Student: The target is a 4'-phosphopantetheinyl transferase domain-containing protein from Yarrowia, possibly just one domain of it: MTSIGVDILRTARIGQILAGKTRDRFVRKILHPTEITRMSKYPDHVQFVASTFSAKEALFKTLDRQDQKLFEFKEWYRGVDESTGRRLISNPDYRLMAHEEFVVSVSHDGDYTIANVLRKKKE

The starting binder is a nanobody: QVQLVESGGGLVQAEGSLRLSCLVSGDTFADSNTGWYRQAPGKQREFVARINDQGNTLYADSVRGRFTISKDNSKKTLYLQMGSLQPEDTAVYYCRLLDGGDYWGQGTQVTVSS

Predicted complex (target, then binder):
Amino acid sequence: MTSIGVDILRTARIGQILAGKTRDRFVRKILHPTEITRMSKYPDHVQFVASTFSAKEALFKTLDRQDQKLFEFKEWYRGVDESTGRRLISNPDYRLMAHEEFVVSVSHDGDYTIANVLRKKKE
Amino acid sequence: QVQLVESGGGLVQAEGSLRLSCLVSGDTFADSNTGWYRQAPGKQREFVARINDQGNTLYADSVRGRFTISKDNSKKTLYLQMGSLQPEDTAVYYCRLLDGGDYWGQGTQVTVSS
Repeated sequence: MTSIGVDILRTARIGQILAGKTRDRFVRKILHPTEITRMSKYPDHVQFVASTFSAKEALFKTLDRQDQKLFEFKEWYRGVDESTGRRLISNPDYRLMAHEEFVVSVSHDGDYTIANVLRKKKE
Repeated sequence: QVQLVESGGGLVQAEGSLRLSCLVSGDTFADSNTGWYRQAPGKQREFVARINDQGNTLYADSVRGRFTISKDNSKKTLYLQMGSLQPEDTAVYYCRLLDGGDYWGQGTQVTVSS
């Protein structure tokens, strides 16, 4: 089974959140700890968070309803398959993670960030 | 800094029960996702159960219906009530806290004899 999710957002919306009083709570809710570490090394924190949030929203849209009920942003993390260079998003606690993979692509231009996630069987 | 201390492990006969506790030091317990993992000898660490900041729970299929995860925010304590224990449940049980960081306890041994 193959599924696709797409999400688009205004990057400035994330900028407003990160400039406000709720920055730390938002970051801790949305980012996995490994992503928080990577964000600290990335010059554009707003773009980093926007890209990651949008990717996880796109991921959410690929999930079955039972898995959507259990979805937690910070449990999923972006990574790279070292052997292929593919951009992935993963959660070891996801019930079908051993059998599936989630390929992610993110683009941004001007005011917008867009993310696309392809959910597919491994192999 | 966050520290996690498990207790309640031990030796128990099959079909018995144990209650594991994990005391968390730190400010973020109420806002965190917390859970239990286990590792049997020669096997990879596996997910057991998790409870989020809103109280929603998730269980591995192998323990559903037998184990109950809960937490007490006032005591900063995570619990795992384990019932109908089987020899296959023998493992070191670890508590984990995920909130800004990824923190693990040192583990508590659970041994289920036939």

Numbering runs sequentially along each chain, with no antibody scheme. How does this design sit?

Tutor: All structures and outcomes here are computed predictions, plausible but unconfirmed by measurement. In the binder's CDR1 loop, the D31 backbone hydrogen-bonds to target K74, while N33 rests against that lysine and hydrogen-bonds to target E75. In CDR2, R50 forms a salt bridge with target E75 and a hydrogen bond to the target's L70 backbone. Binder N52 hydrogen-bonds to target E72, which also lies near the like-charged binder D53.

In CDR3, L98 nestles against target P33, K74 and E75, D99 forms salt bridges with target R28 and K74, and D102 touches target P33. Framework residues Y37 and F47 meet target D93, the tyrosine with a hydrogen bond.

Student: What does L58M in CDR2 do?

Tutor: Predicted affinity is essentially unchanged. Leucine only grazes target L70 and D93, while the flexible methionine settles against L70. That closer contact brings no clear benefit, so leucine stays.

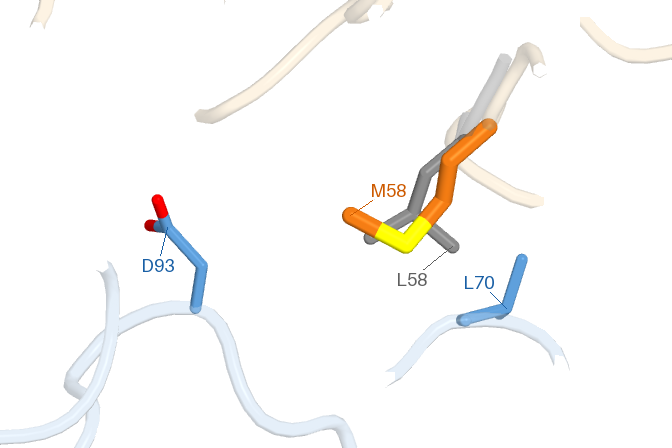
L58M beside target L70 and D93, with the old side chain gray, the new one orange and target residues blue. These views use one predicted model apiece and draw its polar contacts as dashes; a bond that most other predictions lack is treated as absent in the text.

Student: And R50Y, in the same loop?

Tutor: The modelled interaction gets weaker. Arginine engages both target E75 and the L70 backbone, and with tyrosine the binder has no reliable placement. A neutral ring cannot replace the salt bridge, which may explain the loss.

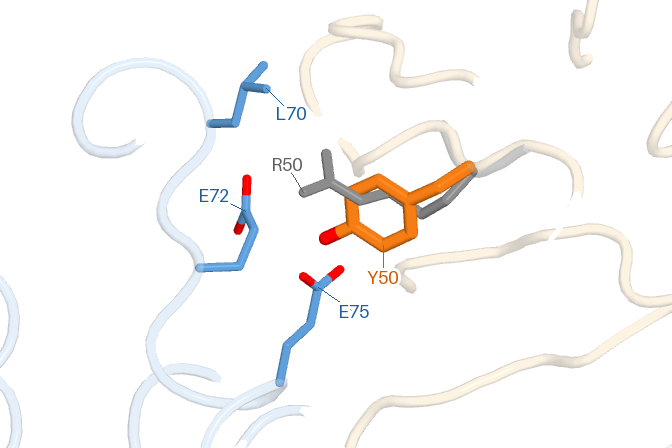
R50Y laid onto the earlier design's pose, with target L70, E72 and E75.

Student: How does D99E in CDR3 fare?

Tutor: It is computed to be unfavorable. Glutamate keeps the charge that pairs with target R28 and K74, adding only a methylene group, yet the pose becomes uncertain. Negative charge alone is apparently not enough here.

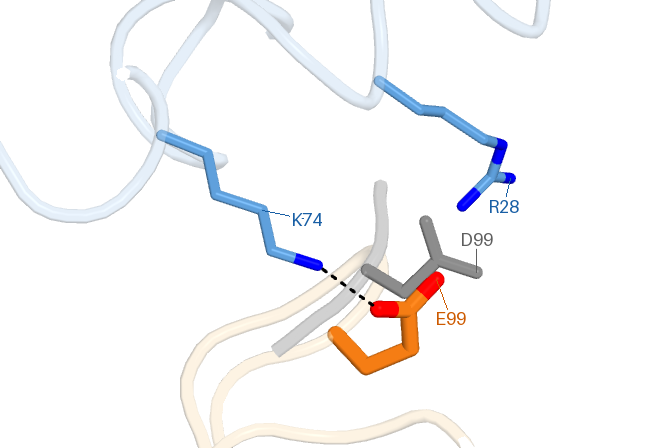
D99E with target R28 and K74.

Student: What about N52D in CDR2?

Tutor: Predicted affinity decreases. Asparagine lies against target E72 and can donate a hydrogen bond to it. Aspartate lacks that donor and probably repels the glutamate, though the variant's position is too doubtful to show this.

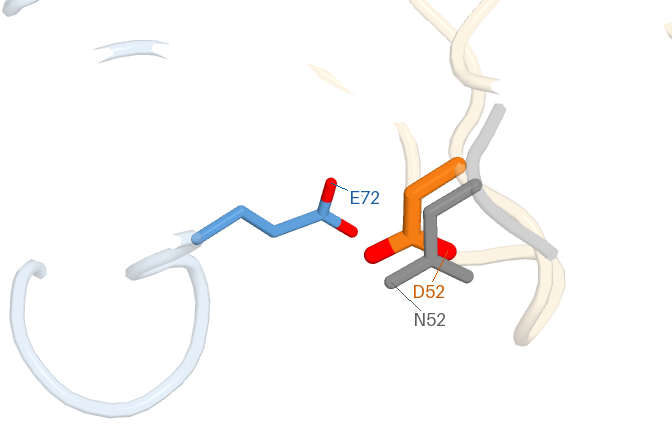
N52D with target E72.

Student: What happens with R96H, at the base of CDR3?

Tutor: This variant is inferior by the score. Arginine only brushes target H32 and D93, and the histidine variant has no dependable pose, so the contacts explain little. A long, positive side chain may be useful near the acidic D93.

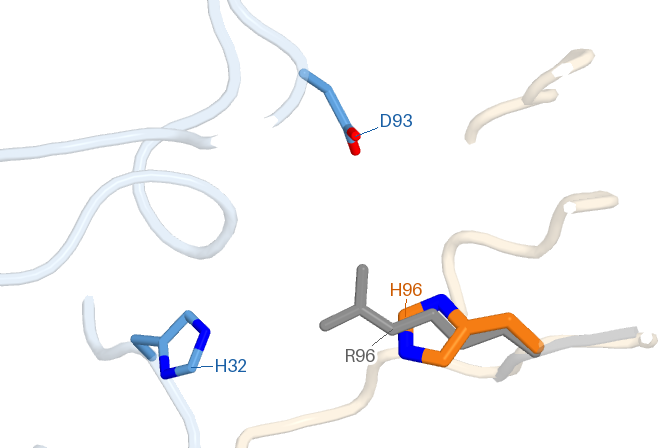
R96H overlaid on the earlier design's pose, with target H32 and D93.

Student: And G100F, further along CDR3?

Tutor: It is predicted to diminish binding. Glycine sits at the fringe of target R28, P33 and I36, and phenylalanine leaves the docking unresolved. The ring may lack room, or the loop may need glycine's flexibility.

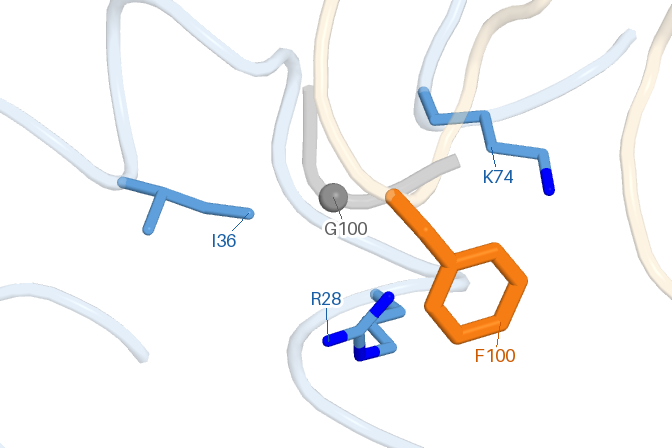
G100F placed on the earlier design's pose, with target R28, I36 and K74.

Student: What does G100E do there?

Tutor: The modelled interaction weakens, and the starting design remains the best so far. Glutamate could in principle pair with target R28, but no convincing pose emerges. Losses with two such different side chains suggest that glycine's small size or backbone freedom matters.

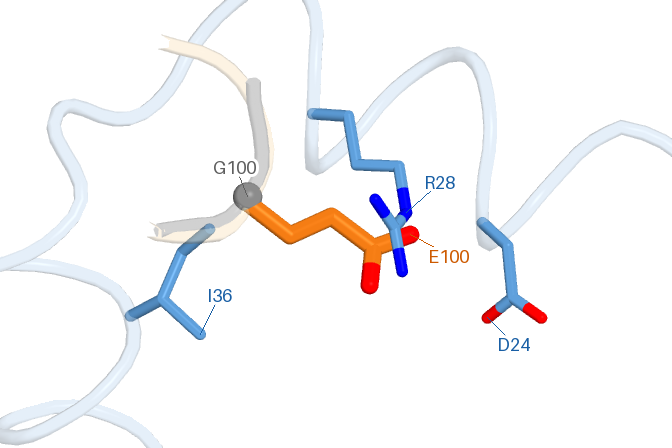
G100E superimposed on the earlier design's pose, with target D24, R28 and I36.

Student: How about N33T in CDR1?

Tutor: Predicted affinity increases, making this the best design so far. Asparagine's contacts with target K74 and E75 give way to a hydrogen bond from threonine to target E72. Binder D99 also loses its salt bridge to target K74. The compact, hydroxyl-bearing side chain seems to suit E72 well enough to outweigh those losses.

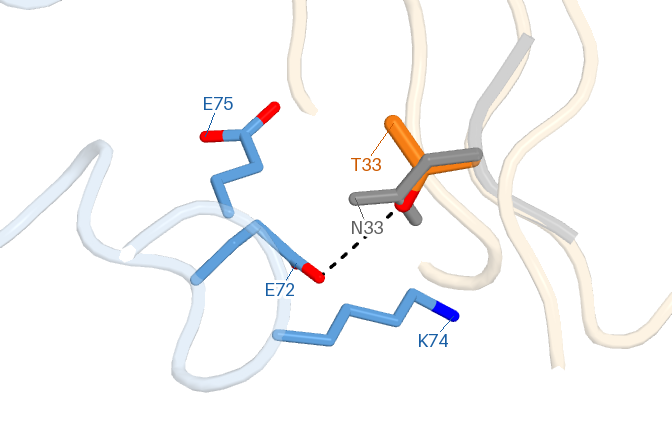
N33T with target E72, K74 and E75.

Student: With N33T carried forward, what does N52D do?

Tutor: It is computed to be strongly unfavorable. Asparagine still hydrogen-bonds to target E72 in this background, and the aspartate variant cannot be placed with confidence. With binder T33 also using E72, a repelling charge nearby may be especially disruptive.

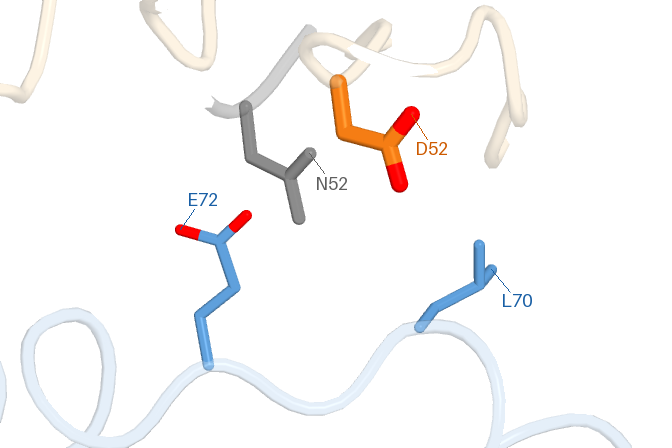
N52D with target L70 and E72.

Student: And S32Y in CDR1?

Tutor: Predicted binding diminishes. Serine makes only glancing contact with target K74, and tyrosine finds no consistent partner. Neighboring binder D31 also loses a salt bridge it makes to target R28 in the N33T design, so the bulky ring may disturb the loop.

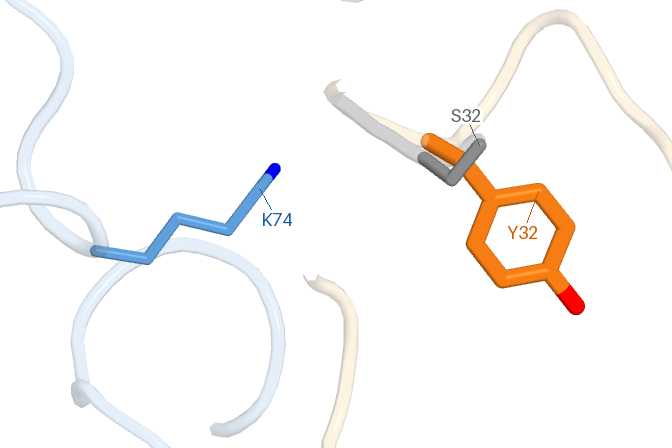
S32Y with target K74.

Student: What comes of R50H in CDR2?

Tutor: The modelled interaction gets much weaker. Arginine's links to target E75 and the L70 backbone give way to an ill-defined pose. Histidine is shorter and usually neutral, so it probably supplies neither the reach nor the charge.

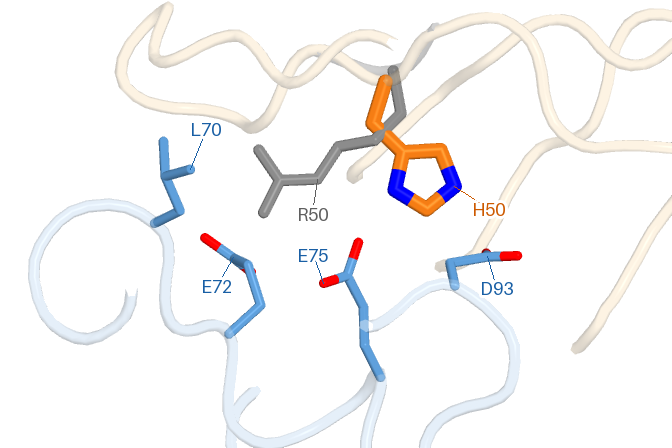
R50H laid onto the earlier design's pose, with target L70, E72, E75 and D93.

Student: How does L58N compare?

Tutor: It is about level by the score and is not kept. Asparagine rests against target L70, which leucine only skims. Binder R50 gains packing against target E75 and a salt bridge to target D93, but loses its hydrogen bond to the L70 backbone. These changes may cancel out.

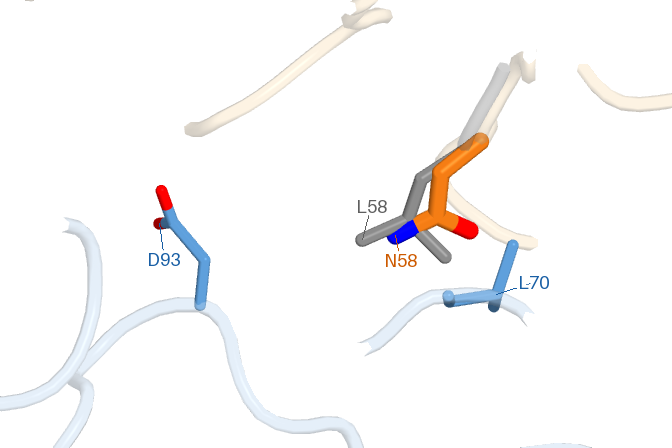
L58N with target L70 and D93.

Student: What about R50Y, now alongside N33T?

Tutor: Predicted affinity decreases sharply. Arginine's bonds to target E75 and L70 are again removed, with no trustworthy pose in their place. Together with R50H, this suggests that a polar ring cannot stand in for a long, positively charged side chain here.

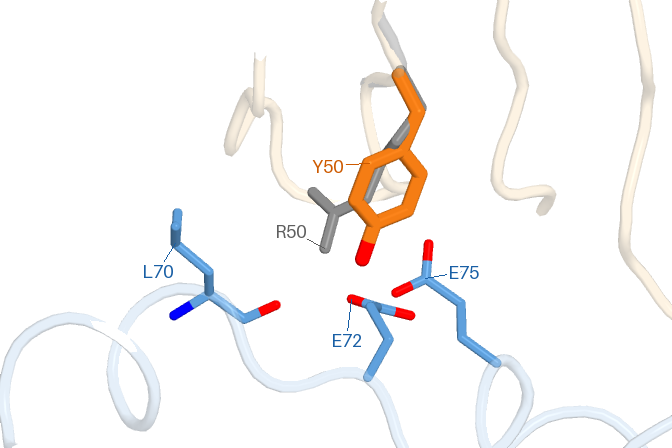
R50Y overlaid on the earlier design's pose, with target L70, E72 and E75.

Student: And D99Y in CDR3?

Tutor: It is predicted to boost binding greatly, and N33T/D99Y becomes the best design so far. Aspartate touches and salt-bridges target R28, whereas tyrosine lies against target R28, K29 and K74. Arginine and lysine have long hydrocarbon stems, and a broad ring plausibly uses that surface better than either acid does.

The effects spread. Binder D31 moves its salt bridge from target R28 to K29, also packing there, and binder T33 gains a hydrogen bond to target K74. Binder N52 and D102 lose their packing against target E72 and P33, respectively. The gain may reflect this rearrangement as well as the ring's own contacts.

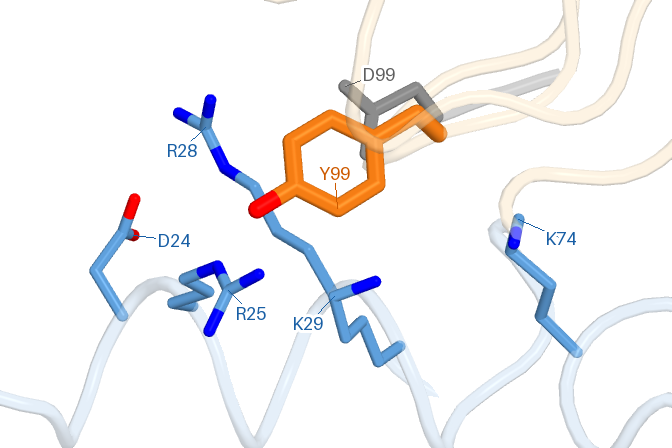
D99Y with target D24, R25, R28, K29 and K74.

Student: Starting from N33T/D99Y, what does N52T do?

Tutor: Predicted affinity hardly moves, so asparagine stays. Here it only skirts target L70, F71 and E72, while threonine sits against E72. That glutamate also gains packing from binder T33 and a hydrogen bond from the binder's D53 backbone. Binder R50 trades its bond to target L70 for a salt bridge with target D93. Binder D31 and F47 lose packing against target K29 and D93, respectively, perhaps offsetting the gains.

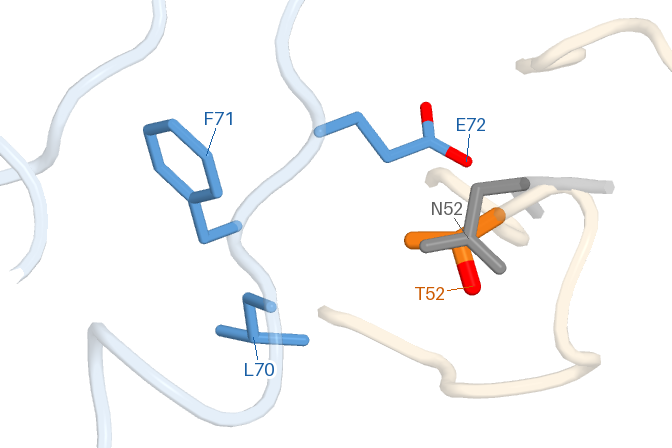
N52T with target L70, F71 and E72.

Student: How does S32D in CDR1 turn out?

Tutor: It is far inferior by the score. Serine lightly touches target K74, but putting an acid near that lysine yields no settled pose. The contacts do not explain the size of the loss. Taken with S32Y, it suggests that the loop prefers a small, neutral residue here.

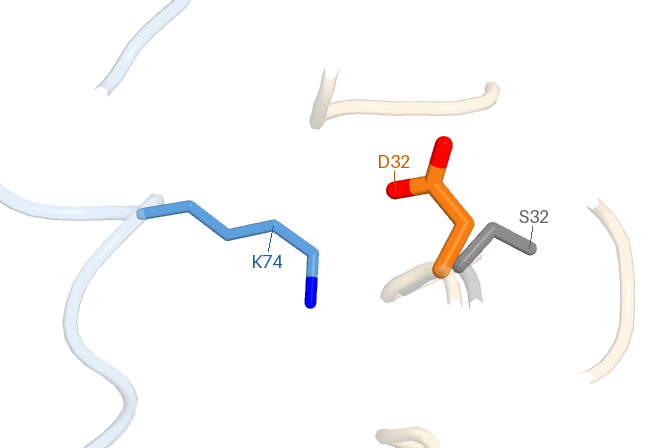
S32D placed on the earlier design's pose, with target K74.

Student: What about N56V in CDR2?

Tutor: The modelled interaction gets stronger, so N56V joins the best design so far. Asparagine hydrogen-bonds to the backbone of target K69, whereas valine presses against target L70. Covering that leucine with a nonpolar side chain may be worth more than a hydrogen bond that competes with water. The gain comes even though binder D31 loses its packing and salt bridge with target K29.

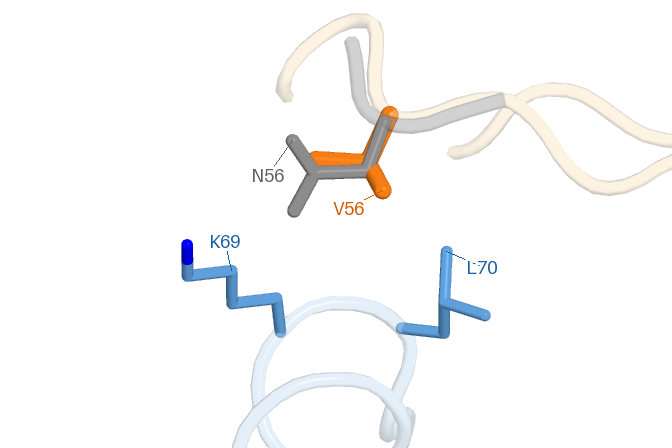
N56V with target K69 and L70.

Student: And N52T with that valine in place?

Tutor: It is computed to be roughly neutral and is not carried forward. A hydrogen bond to target E72 is exchanged for packing against it, and binder D31 regains its contacts with target K29. Either small, neutral, polar residue appears acceptable beside E72.

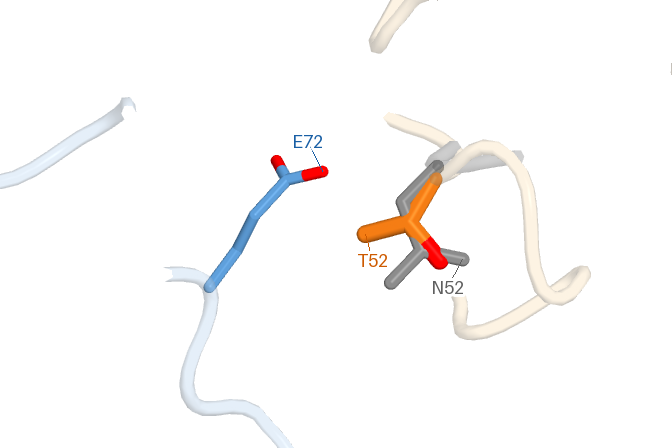
N52T with target E72.

Student: Which design is best overall?

Tutor: N33T/N56V/D99Y is far superior to the start by the score, and its interface is confidently predicted. Its sequence is: QVQLVESGGGLVQAEGSLRLSCLVSGDTFADSTTGWYRQAPGKQREFVARINDQGVTLYADSVRGRFTISKDNSKKTLYLQMGSLQPEDTAVYYCRLLYGGDYWGQGTQVTVSS

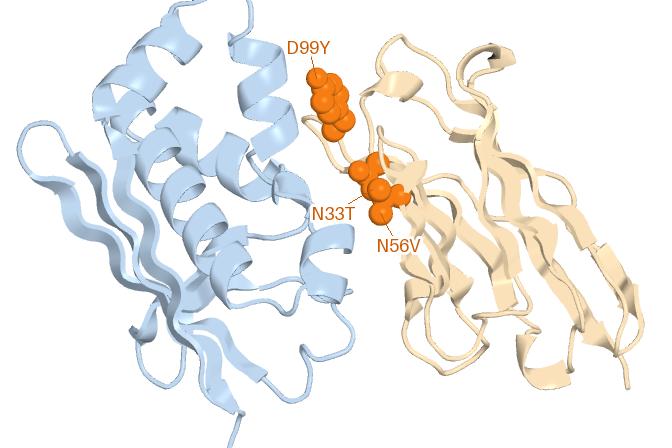
The final complex, with the target pale blue, the binder pale orange and the N33T/N56V/D99Y side chains as orange spheres.

Student: What does this target want from a binder?

Tutor: The predictions favor tyrosine at binder position 99, spread across target R28, K29 and K74, and a nonpolar valine at 56 against target L70. Near the target's acids, they favor hydrogen-bond donors: binder T33 reaching target E72 as well as K74, asparagine or threonine at binder 52 beside E72, and binder R50 linking target E75 with the L70 backbone.

The final model also has binder L98 against target P33, K74 and E75, and binder Y37 and F47 against target D93, though no variant tests those three binder positions. Binder R96 now forms a salt bridge with target D93, and arginine is favored there over histidine. Binder position 58 is tolerant, accepting leucine, methionine or asparagine.

On the binder, the predictions argue against an acid at 52 or 99, a ring in place of R50, and bulky or acidic replacements for S32 and G100, even though those two small residues have little contact with the target.